# Mutating an antibody Fv against ribosome hibernation promoting factor

The target was bacterial ribosome hibernation promoting factor, a protein that helps hold ribosomes in an inactive state. The site lay mostly across its β-strands, where hydrophobic side chains sit among charged ones.

Target sequence, possibly a single domain of the protein: METHFTFRNMEPSDSAKEHVLKKMKKFQKYLIKPTRSTVILSTDRFLKQCEIAVIDNGHEYVGVESNQDMYVAIDKAVDKITTQLKKAKEKIKDHKKS

Starting Fv: VH: QVQLQESGPGLVKPSETLSLTCTVSGFSITDFNLHWVRQAPGKGLEWLGVIKIGGSTSYNTPFTSRLTISVDTSKNQFSLKLSSVTAADTAVYYCARETLEALSHWGQGTLVTVSS VL: EIVLTQSPDFQSVTPKEKVTITCRASQSVLLQLHWYQQKPDQSPKLLIKHATQLESGIPSRFSGSGSGTDFTLTINSLEAEDAATYYCQQTLSPLSTFGQGTKLEIK

A model of the two together, with the target as the first chain:
């Protein structure tokens, strides 16, 4: 899965990229047919924002979070995607059962 | 499923306030930047403004004195108020959700006519 | 204000042909340029985001290119269902703007 990064209103940060990639491993086990992910890291005055979109199995999953701390925003955005992916995987199991 | 739906009066008198509500489902309005866009009959798309995560707003320059975008988190709705309307404000009004800066999901649009 | 100028305003096209639509920004918008399709009496539909990235569910005959001030939307083998009006949008500025639109009709 290829991950694209965009930085808006801030300097590019290798440490932030590495943190995103490391945290995205949290949901790797829930992926079925991943094709692409896109990450926007931005600053608006005192708020840091992380938006992550993942395309897996023909569906798009999006997590957006803001925080005064960029790394907290990243962690929360990844958690939102993880929750969505877990729900999607549970729905596939339920359809097989019925 | 992500859905957005505009509602409000289809007819507004000149000088009055146009008021529209966008009801959303499939996501929380606190998690995304939310936009209003309009289209006068036979014309192109005109961006009106955005309410961002955290509540800050940006409005297109011609509308800064007349436009208010707000959210009601308890109803999962956001709204548009445009004061002192004229016939030039007759348009189809769309609400839209932003994903990766682009407007990925749109409501069906609602026609508002400003007429005496 | 960043002005987006599309070309052409209108084009009559034949199925299976390659069609190109351009969008020129009055100043650089980097890659923050998106393309929409609007069919008669319908809401706009996102086609391309960030100049080149095809939106999920959009046919691969659509593609985007460009950066900075000059952008192109390409339909590589036009189908009848592609008759619509196409808009570009920039989001580099906090004050987002749309191009004036390009209408495609089938001959």
């Amino acid at each position: 899965m290829e991950t694209h990064f965009t930085f808006r209103n801030m300097e590019p940060s290798d440490s932030a990229k590495e943190h995103v990639l490391k945290k995205m491993k949290k949901f790797q086990k829930y992926l079925i047919k991943p094709t692409r992910s896109t990450v926007i890291l931005s600053t608006d005055r005192f708020l840091k924002q992380c938006e992550i979109a993942v395309i897996d199995n023909g569906h798009e999953y999006v997590g957006v979070e803001s925080n005064q701390d960029m790394y907290v925003a990243i962690d929360k955005a990844v958690d939102k995607i993880t929750t969505q992916l877990k729900k999607a995987k549970e729905k596939i199991k339920d359809h097989k059962k019925s | 499923q992500v859905q957005l739906q505009e509602s409000g009066p289809g007819l507004v008198k000149p000088s009055e306030t146009l008021s529209l509500t966008c009801t959303v489902s499939g996501f929380s309005i606190t998690d995304f930047n939310l936009h209003w866009v309009r289209q006068a009959p036979g014309k192109g798309l005109e961006w009106l403004g955005v309410i961002k995560i955290g509540g800050s707003t940006s409005y297109n320059t011609p509308f800064t004195s007349r436009l208010t975008i707000s959210v009601d988190t308890s109803k999962n709705q956001f709204s548009l108020k445009l004061s002192s309307v004229t016939a030039a404000d007759t348009a189809v009004y769309y609400c839209a959700r932003e994903t990766l800066e682009a407007l990925s999901h749109w409501g069906q649009g609602t026609l508002v006519t400003v007429s005496s | 204000e960043i002005v987006l100028t599309q070309s052409p305003d209108f084009q009559s096209v034949t199925p299976k042909e390659k069609v190109t639509i351009t969008c020129r920004a009055s100043q650089s918008v980097l890659l923050q340029l998106h393309w929409y399709q609007q069919k008669p009496d319908q809401s706009p539909k996102l086609l391309i985001k960030h100049a080149t990235q095809l939106e999920s569910g959009i046919p691969s005959r659509f593609s985007g290119s460009g950066s900075g001030t000059d952008f192109t939307l390409t339909i590589n083998s036009l189908e009848a269902e592609d008759a619509a009006t196409y808009y570009c949008q920039q989001t580099l500025s906090p004050l987002s703007t749309f191009g004036q639109g390009t209408k495609l009709e089938i001959k």

All structures and outcomes here were computed, and none has experimental support. Binder residues are marked HC (heavy chain) or LC (light chain) and numbered sequentially along each chain. The baseline means the best design at that point.

## 1. LC Q32Y

LC Gln32, in CDR-L1, only grazed target Thr6 and Arg8. Introducing Q32Y kept the predicted affinity about the same, and the baseline stood.

The tyrosine rested against both target residues, but the salt bridge from LC Lys49 to target Glu60 disappeared. The gain and loss may have cancelled.

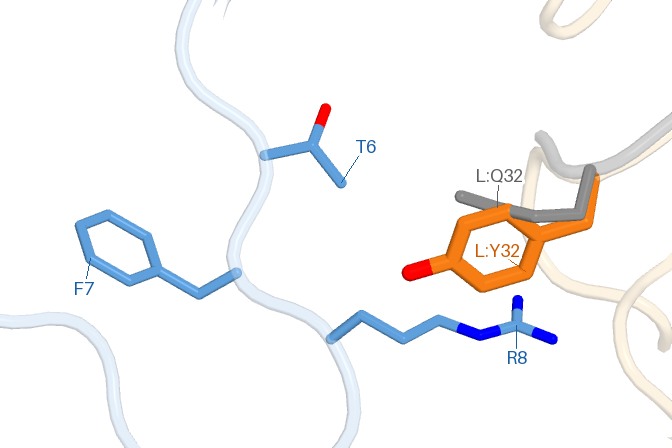
LC Q32Y beside target Thr6, Phe7 and Arg8, with the old side chain gray, the new one orange and target residues blue. Throughout, dashed lines are the polar contacts of just the one model drawn; the text follows the consensus of the predictions, so the two can differ.

## 2. HC F32L, LC H50M and LC E55K

HC Phe32 in CDR-H1 lay against target Val62 and Val64. In CDR-L2, LC His50 brushed target Ile40, and LC Glu55 sat near the like-charged target Glu60. Bearing these substitutions, the binder was predicted to bind less strongly.

The mutant could not be placed reliably on the target. Losing the aromatic cover over the valines may have outweighed any charge relief, but no mutation was isolated.

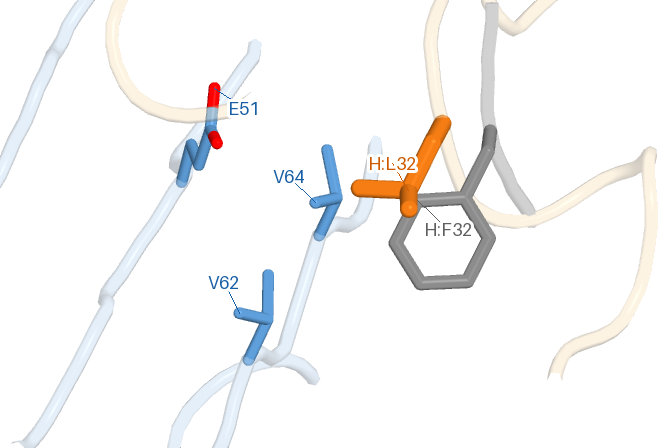
HC F32L with target Glu51, Val62 and Val64.

## 3. HC E101D, LC L54V and LC L92G

HC Glu101 in CDR-H3 contacted target Arg8 and Ile40, forming a salt bridge with the arginine. LC Leu54 (CDR-L2) and LC Leu92 (CDR-L3) made backbone hydrogen bonds to target Arg36 and Arg8, respectively. With these mutations, the modelled association seemed to deteriorate.

No dependable binding mode emerged. Aspartate's shorter reach or glycine's flexibility could have disturbed the contacts around target Arg8.

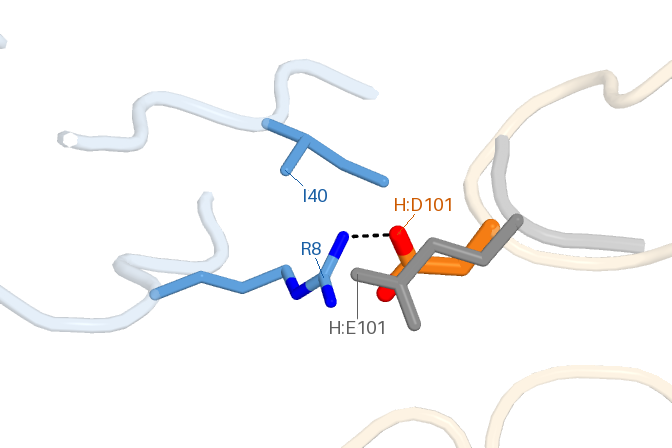
HC E101D with target Arg8 and Ile40.

## 4. HC K52N and HC I53V

In CDR-H2, HC Lys52 just reached target Asp44, while HC Ile53 leaned on target Val64. Introducing K52N and I53V raised the predicted affinity, and this mutant became the baseline.

HC Asn52 hydrogen-bonded to target Asp44. HC Val53 contacted target Val64, Glu65 and Ser66, with a backbone hydrogen bond to the serine, and HC Asn33 gained a hydrogen bond to target Gln49. The HC Glu101 salt bridge and LC Leu54 hydrogen bond were lost, as was the like-charge pairing at LC Glu55. The smaller side chains probably let the loop settle closer, though their contributions could not be separated.

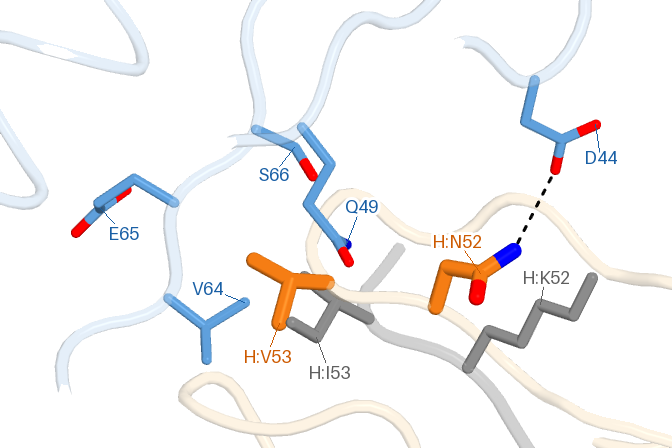
HC I53V and K52N with target Asp44, Gln49, Val64, Glu65 and Ser66.

## 5. LC S96W

LC Ser96 in CDR-L3 had no consistent contact with the target. Bearing S96W, the binder was predicted to bind far less strongly.

Its placement became uncertain. This part of CDR-L3 usually faces the heavy chain, so tryptophan may have crowded the neighbouring binding loops.

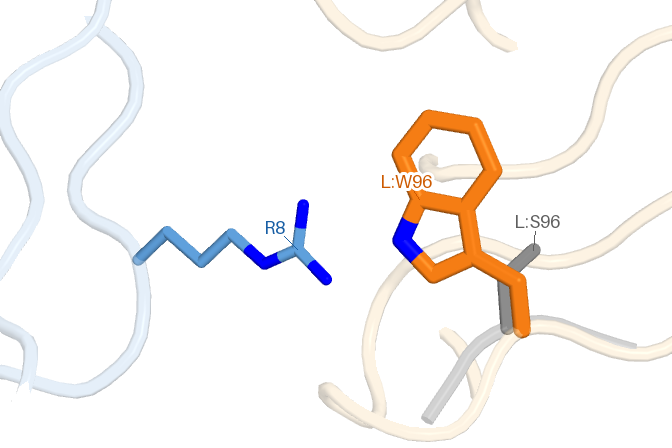
LC S96W with target Arg8.

## 6. HC N52R and LC Q32F

HC Asn52 hydrogen-bonded to target Asp44, and LC Gln32 now rested on target Thr6. With N52R and Q32F, the modelled association seemed to deteriorate sharply.

There was no trustworthy complex to inspect. Arginine might pair with aspartate in principle, but it restored a long side chain where a short one had fitted. Either mutation could have been responsible.

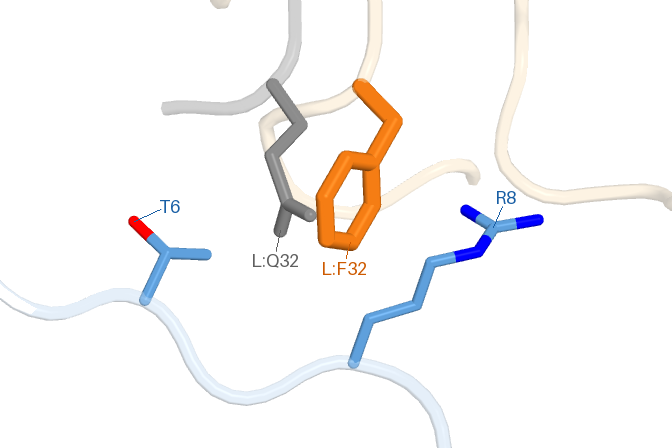
LC Q32F with target Thr6 and Arg8.

## 7. LC Q32F

This mutant changed only LC Gln32, the neighbour of target Thr6. Introducing Q32F greatly lowered the predicted affinity.

Again the binding mode was unresolved, so contacts offered no explanation. Phenylalanine alone was enough to harm this baseline. Since tyrosine had been tolerated in the starting design, the missing hydroxyl or the changed surroundings may have mattered.

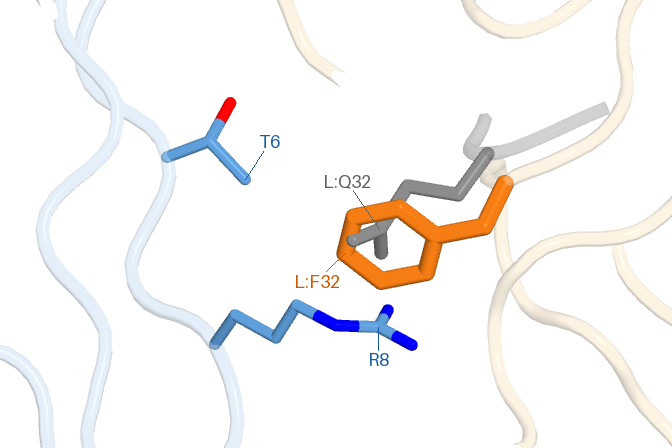
LC Q32F beside target Thr6 and Arg8.

## 8. HC I29V, HC N52R and LC Q32F

HC Ile29 in CDR-H1 made no lasting target contact, while HC Asn52 and LC Gln32 met target Asp44 and Thr6, respectively. Bearing all three substitutions, the binder was predicted to bind less strongly.

The drop was milder than in mutant 6, which lacked only I29V, but without a reliable structure for either, the reason stayed unclear.

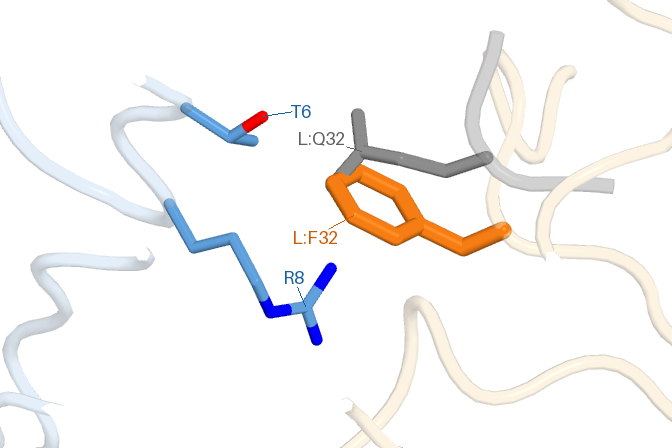
LC Q32F shown with target Thr6 and Arg8.

## 9. HC E101L, HC L103F and LC Q32F

HC Glu101 still touched target Arg8 and Ile40, without its salt bridge. HC Leu103, also in CDR-H3, had no regular target partner, and LC Gln32 lay on target Thr6. With these mutations, the modelled association seemed to improve greatly, and all three entered the baseline.

HC Leu101 kept the contacts with target Arg8 and Ile40, LC Phe32 covered target Thr6 and Arg8, and HC Phe103 stayed off the interface. LC Leu92 gained backbone hydrogen bonds to target Arg8 and Asn9, and LC Pro94 settled against target Asp44.

Q32F had been harmful alone, so its partners mattered. Plausibly, leucine suited the target's isoleucine and the arginine's hydrocarbon stem while giving the ring a less polar neighbour. An indirect effect of HC Phe103 was also possible.

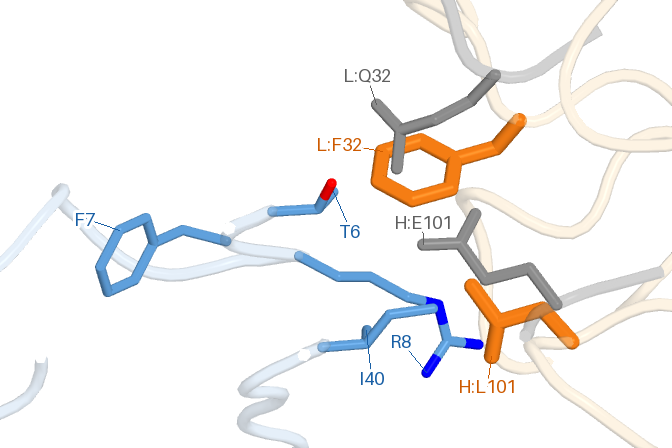
HC E101L and LC Q32F with target Thr6, Phe7, Arg8 and Ile40.

## 10. HC V53Q

HC Val53 contacted target Val64 and Glu65 and made a backbone hydrogen bond to target Ser66. Introducing V53Q lowered the predicted affinity.

Glutamine kept the same neighbours and also hydrogen-bonded to the serine, so the contacts did not explain the loss. A compact, nonpolar side chain may simply have fitted better.

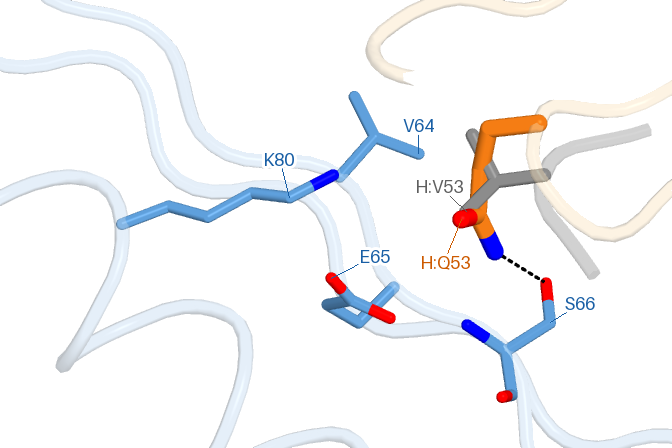
HC V53Q with target Val64, Glu65, Ser66 and Lys80.

## 11. HC S56K, HC L101G and LC L92V

HC Ser56 in CDR-H2 skimmed target Leu47, HC Leu101 covered target Arg8 and Ile40, and LC Leu92 made backbone hydrogen bonds to target Arg8 and Asn9. Bearing these substitutions, the binder was predicted to bind much less strongly.

HC Gly101 and LC Val92 retained only glancing contacts. HC Lys56 lay against target Asp44 and Leu47 but approached the positive target Arg45. A new salt bridge from HC Glu98 to target Arg8, and contact between LC Phe32 and target Ile40, did not compensate. Lost packing, lost hydrogen bonds and repulsion could all have contributed.

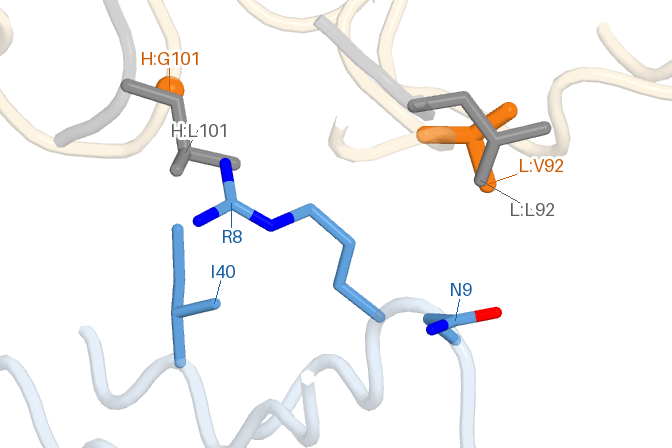
HC L101G and LC L92V with target Arg8, Asn9 and Ile40.

## 12. HC L100N and LC P94Y

HC Leu100 in CDR-H3 nestled among target Thr38, Ile40, Glu51 and Ala53, with a backbone hydrogen bond to the glutamate. LC Pro94 in CDR-L3 touched target Asp44. With L100N and P94Y, the modelled association seemed to deteriorate.

HC Asn100 kept the hydrogen bond but lost the packing, whereas LC Tyr94 still met target Asp44. Uncovering that largely nonpolar patch was the likelier cause, though it was not tested alone.

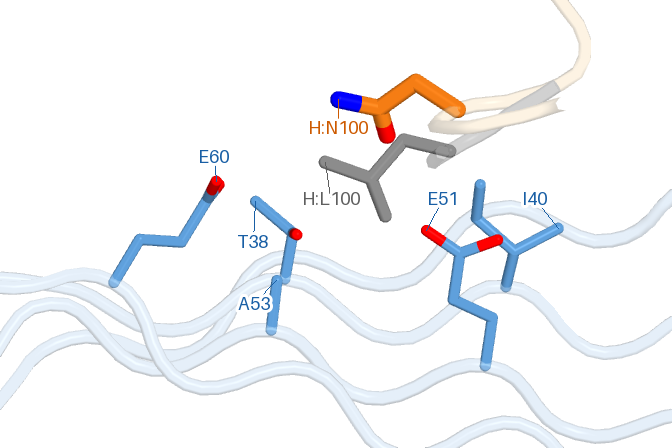
HC L100N with target Thr38, Ile40, Glu51, Ala53 and Glu60.

## 13. HC L101Y and LC T91Y

HC Leu101 sat against target Arg8 and Ile40, and LC Thr91 in CDR-L3 made a backbone hydrogen bond to the same arginine. Introducing both tyrosines sharply lowered the predicted affinity.

No convincing arrangement was found. Two large rings may have overfilled the space around target Arg8.

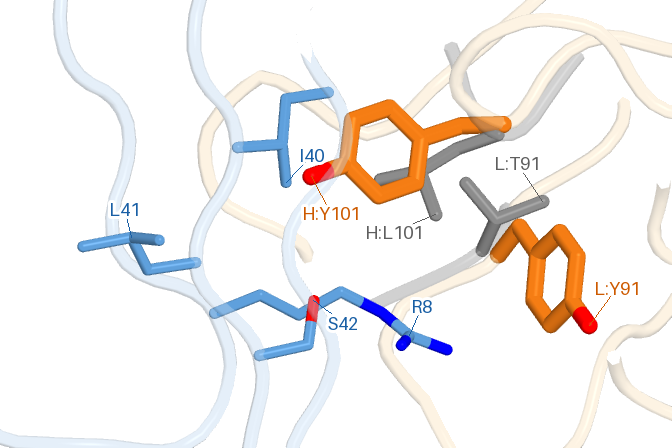
HC L101Y and LC T91Y, laid onto the earlier design's pose, with target Arg8, Ile40, Leu41 and Ser42.

## 14. LC L30E

LC Leu30 in CDR-L1 had no persistent target contact. Bearing L30E, the binder was predicted to bind more strongly, and the mutation joined the baseline.

The glutamate only brushed target Phe7, and HC Val53 lost its backbone hydrogen bond to target Ser66, so the contacts did not account for the gain. A polar residue may have suited this edge of the interface.

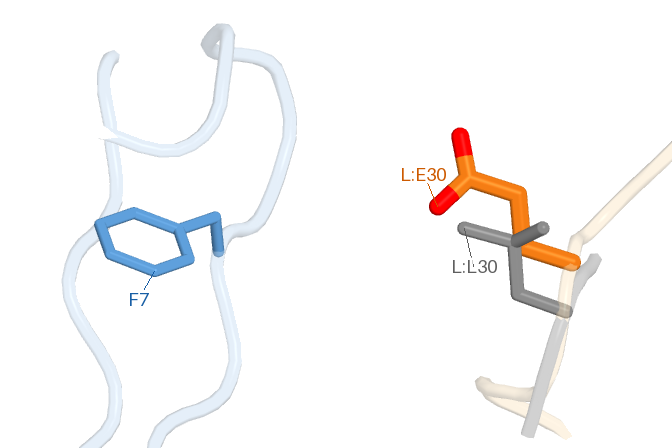
LC L30E with target Phe7.

## 15. LC H50V and LC L92N

LC His50 lightly touched target Ile40, and LC Leu92 held its backbone hydrogen bonds to target Arg8 and Asn9. With H50V and L92N, the modelled association seemed to deteriorate severely.

LC Val50 made no regular contact and LC Asn92 merely grazed target Arg8, although HC Val53 regained its bond to target Ser66. Leucine may have helped position the CDR-L3 backbone for hydrogen bonding, but H50V could have shared the blame.

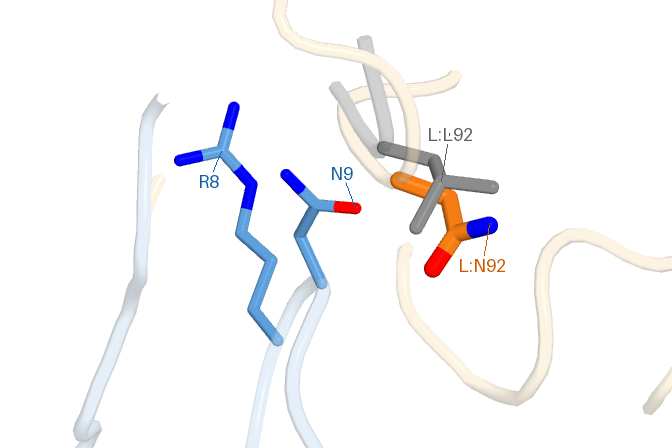
LC L92N with target Arg8 and Asn9.

## 16. HC S58D and LC P94T

HC Ser58 in CDR-H2 lacked a stable target contact, while LC Pro94 rested on target Asp44. Introducing S58D and P94T left the predicted affinity about level, and neither was kept.

LC Thr94 hydrogen-bonded to target Asp44. HC Asp58 formed a salt bridge with target Arg45 but also came near target Asp44, so attraction and repulsion may have balanced.

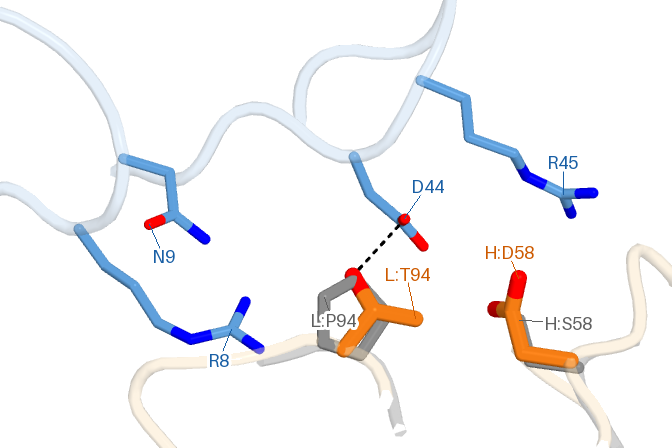
LC P94T and HC S58D with target Arg8, Asn9, Asp44 and Arg45.

## The best design and what the target favors

Mutant 14 was the best overall, carrying HC K52N, I53V, E101L and L103F with LC L30E and Q32F. Its interface was modelled with confidence, and it was predicted to bind far better than the starting Fv.

Final Fv: VH: QVQLQESGPGLVKPSETLSLTCTVSGFSITDFNLHWVRQAPGKGLEWLGVINVGGSTSYNTPFTSRLTISVDTSKNQFSLKLSSVTAADTAVYYCARETLLAFSHWGQGTLVTVSS VL: EIVLTQSPDFQSVTPKEKVTITCRASQSVELFLHWYQQKPDQSPKLLIKHATQLESGIPSRFSGSGSGTDFTLTINSLEAEDAATYYCQQTLSPLSTFGQGTKLEIK

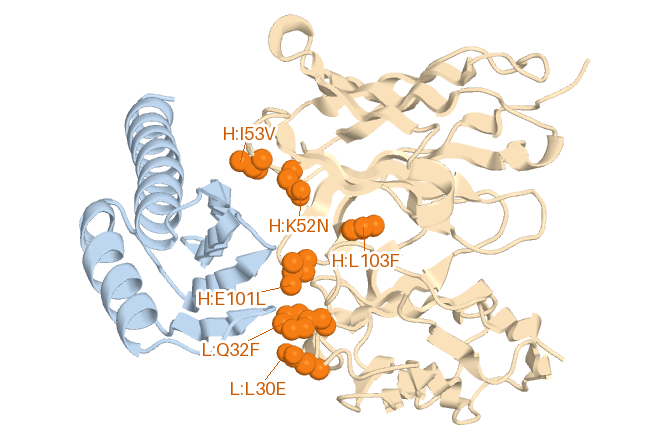
The whole final complex, with the target pale blue, the binder pale orange and side chains that differ from the start as orange spheres.

The predictions favored a nonpolar centre, with HC Leu100 and Leu101 over target Ile40 and its neighbours. Target Arg8 was enclosed by HC Leu101, LC Phe32 and backbone hydrogen bonds from LC Thr91 and Leu92. The phenylalanine was favored only alongside the CDR-H3 mutations.

Around that centre, they favored short CDR-H2 side chains: polar HC Asn52 and nonpolar HC Val53, the latter against target Val64 and Glu65. CDR-H1 supplied an aromatic contact (HC Phe32 to target Val62), a hydrogen bond (HC Asn33 to target Gln49) and a salt bridge (HC Asp31 to target Lys80). LC Pro94 lay against target Asp44, and glutamate was preferred to leucine at LC 30.

The clearest things to avoid were tryptophan at LC 96, glutamine at HC 53 and LC Q32F on its own. With less certainty, because they came only in combinations, the predictions also disfavored replacing LC Leu92, shrinking HC Phe32, Leu100 or Leu101, and crowding target Arg8 with tyrosines at HC 101 and LC 91.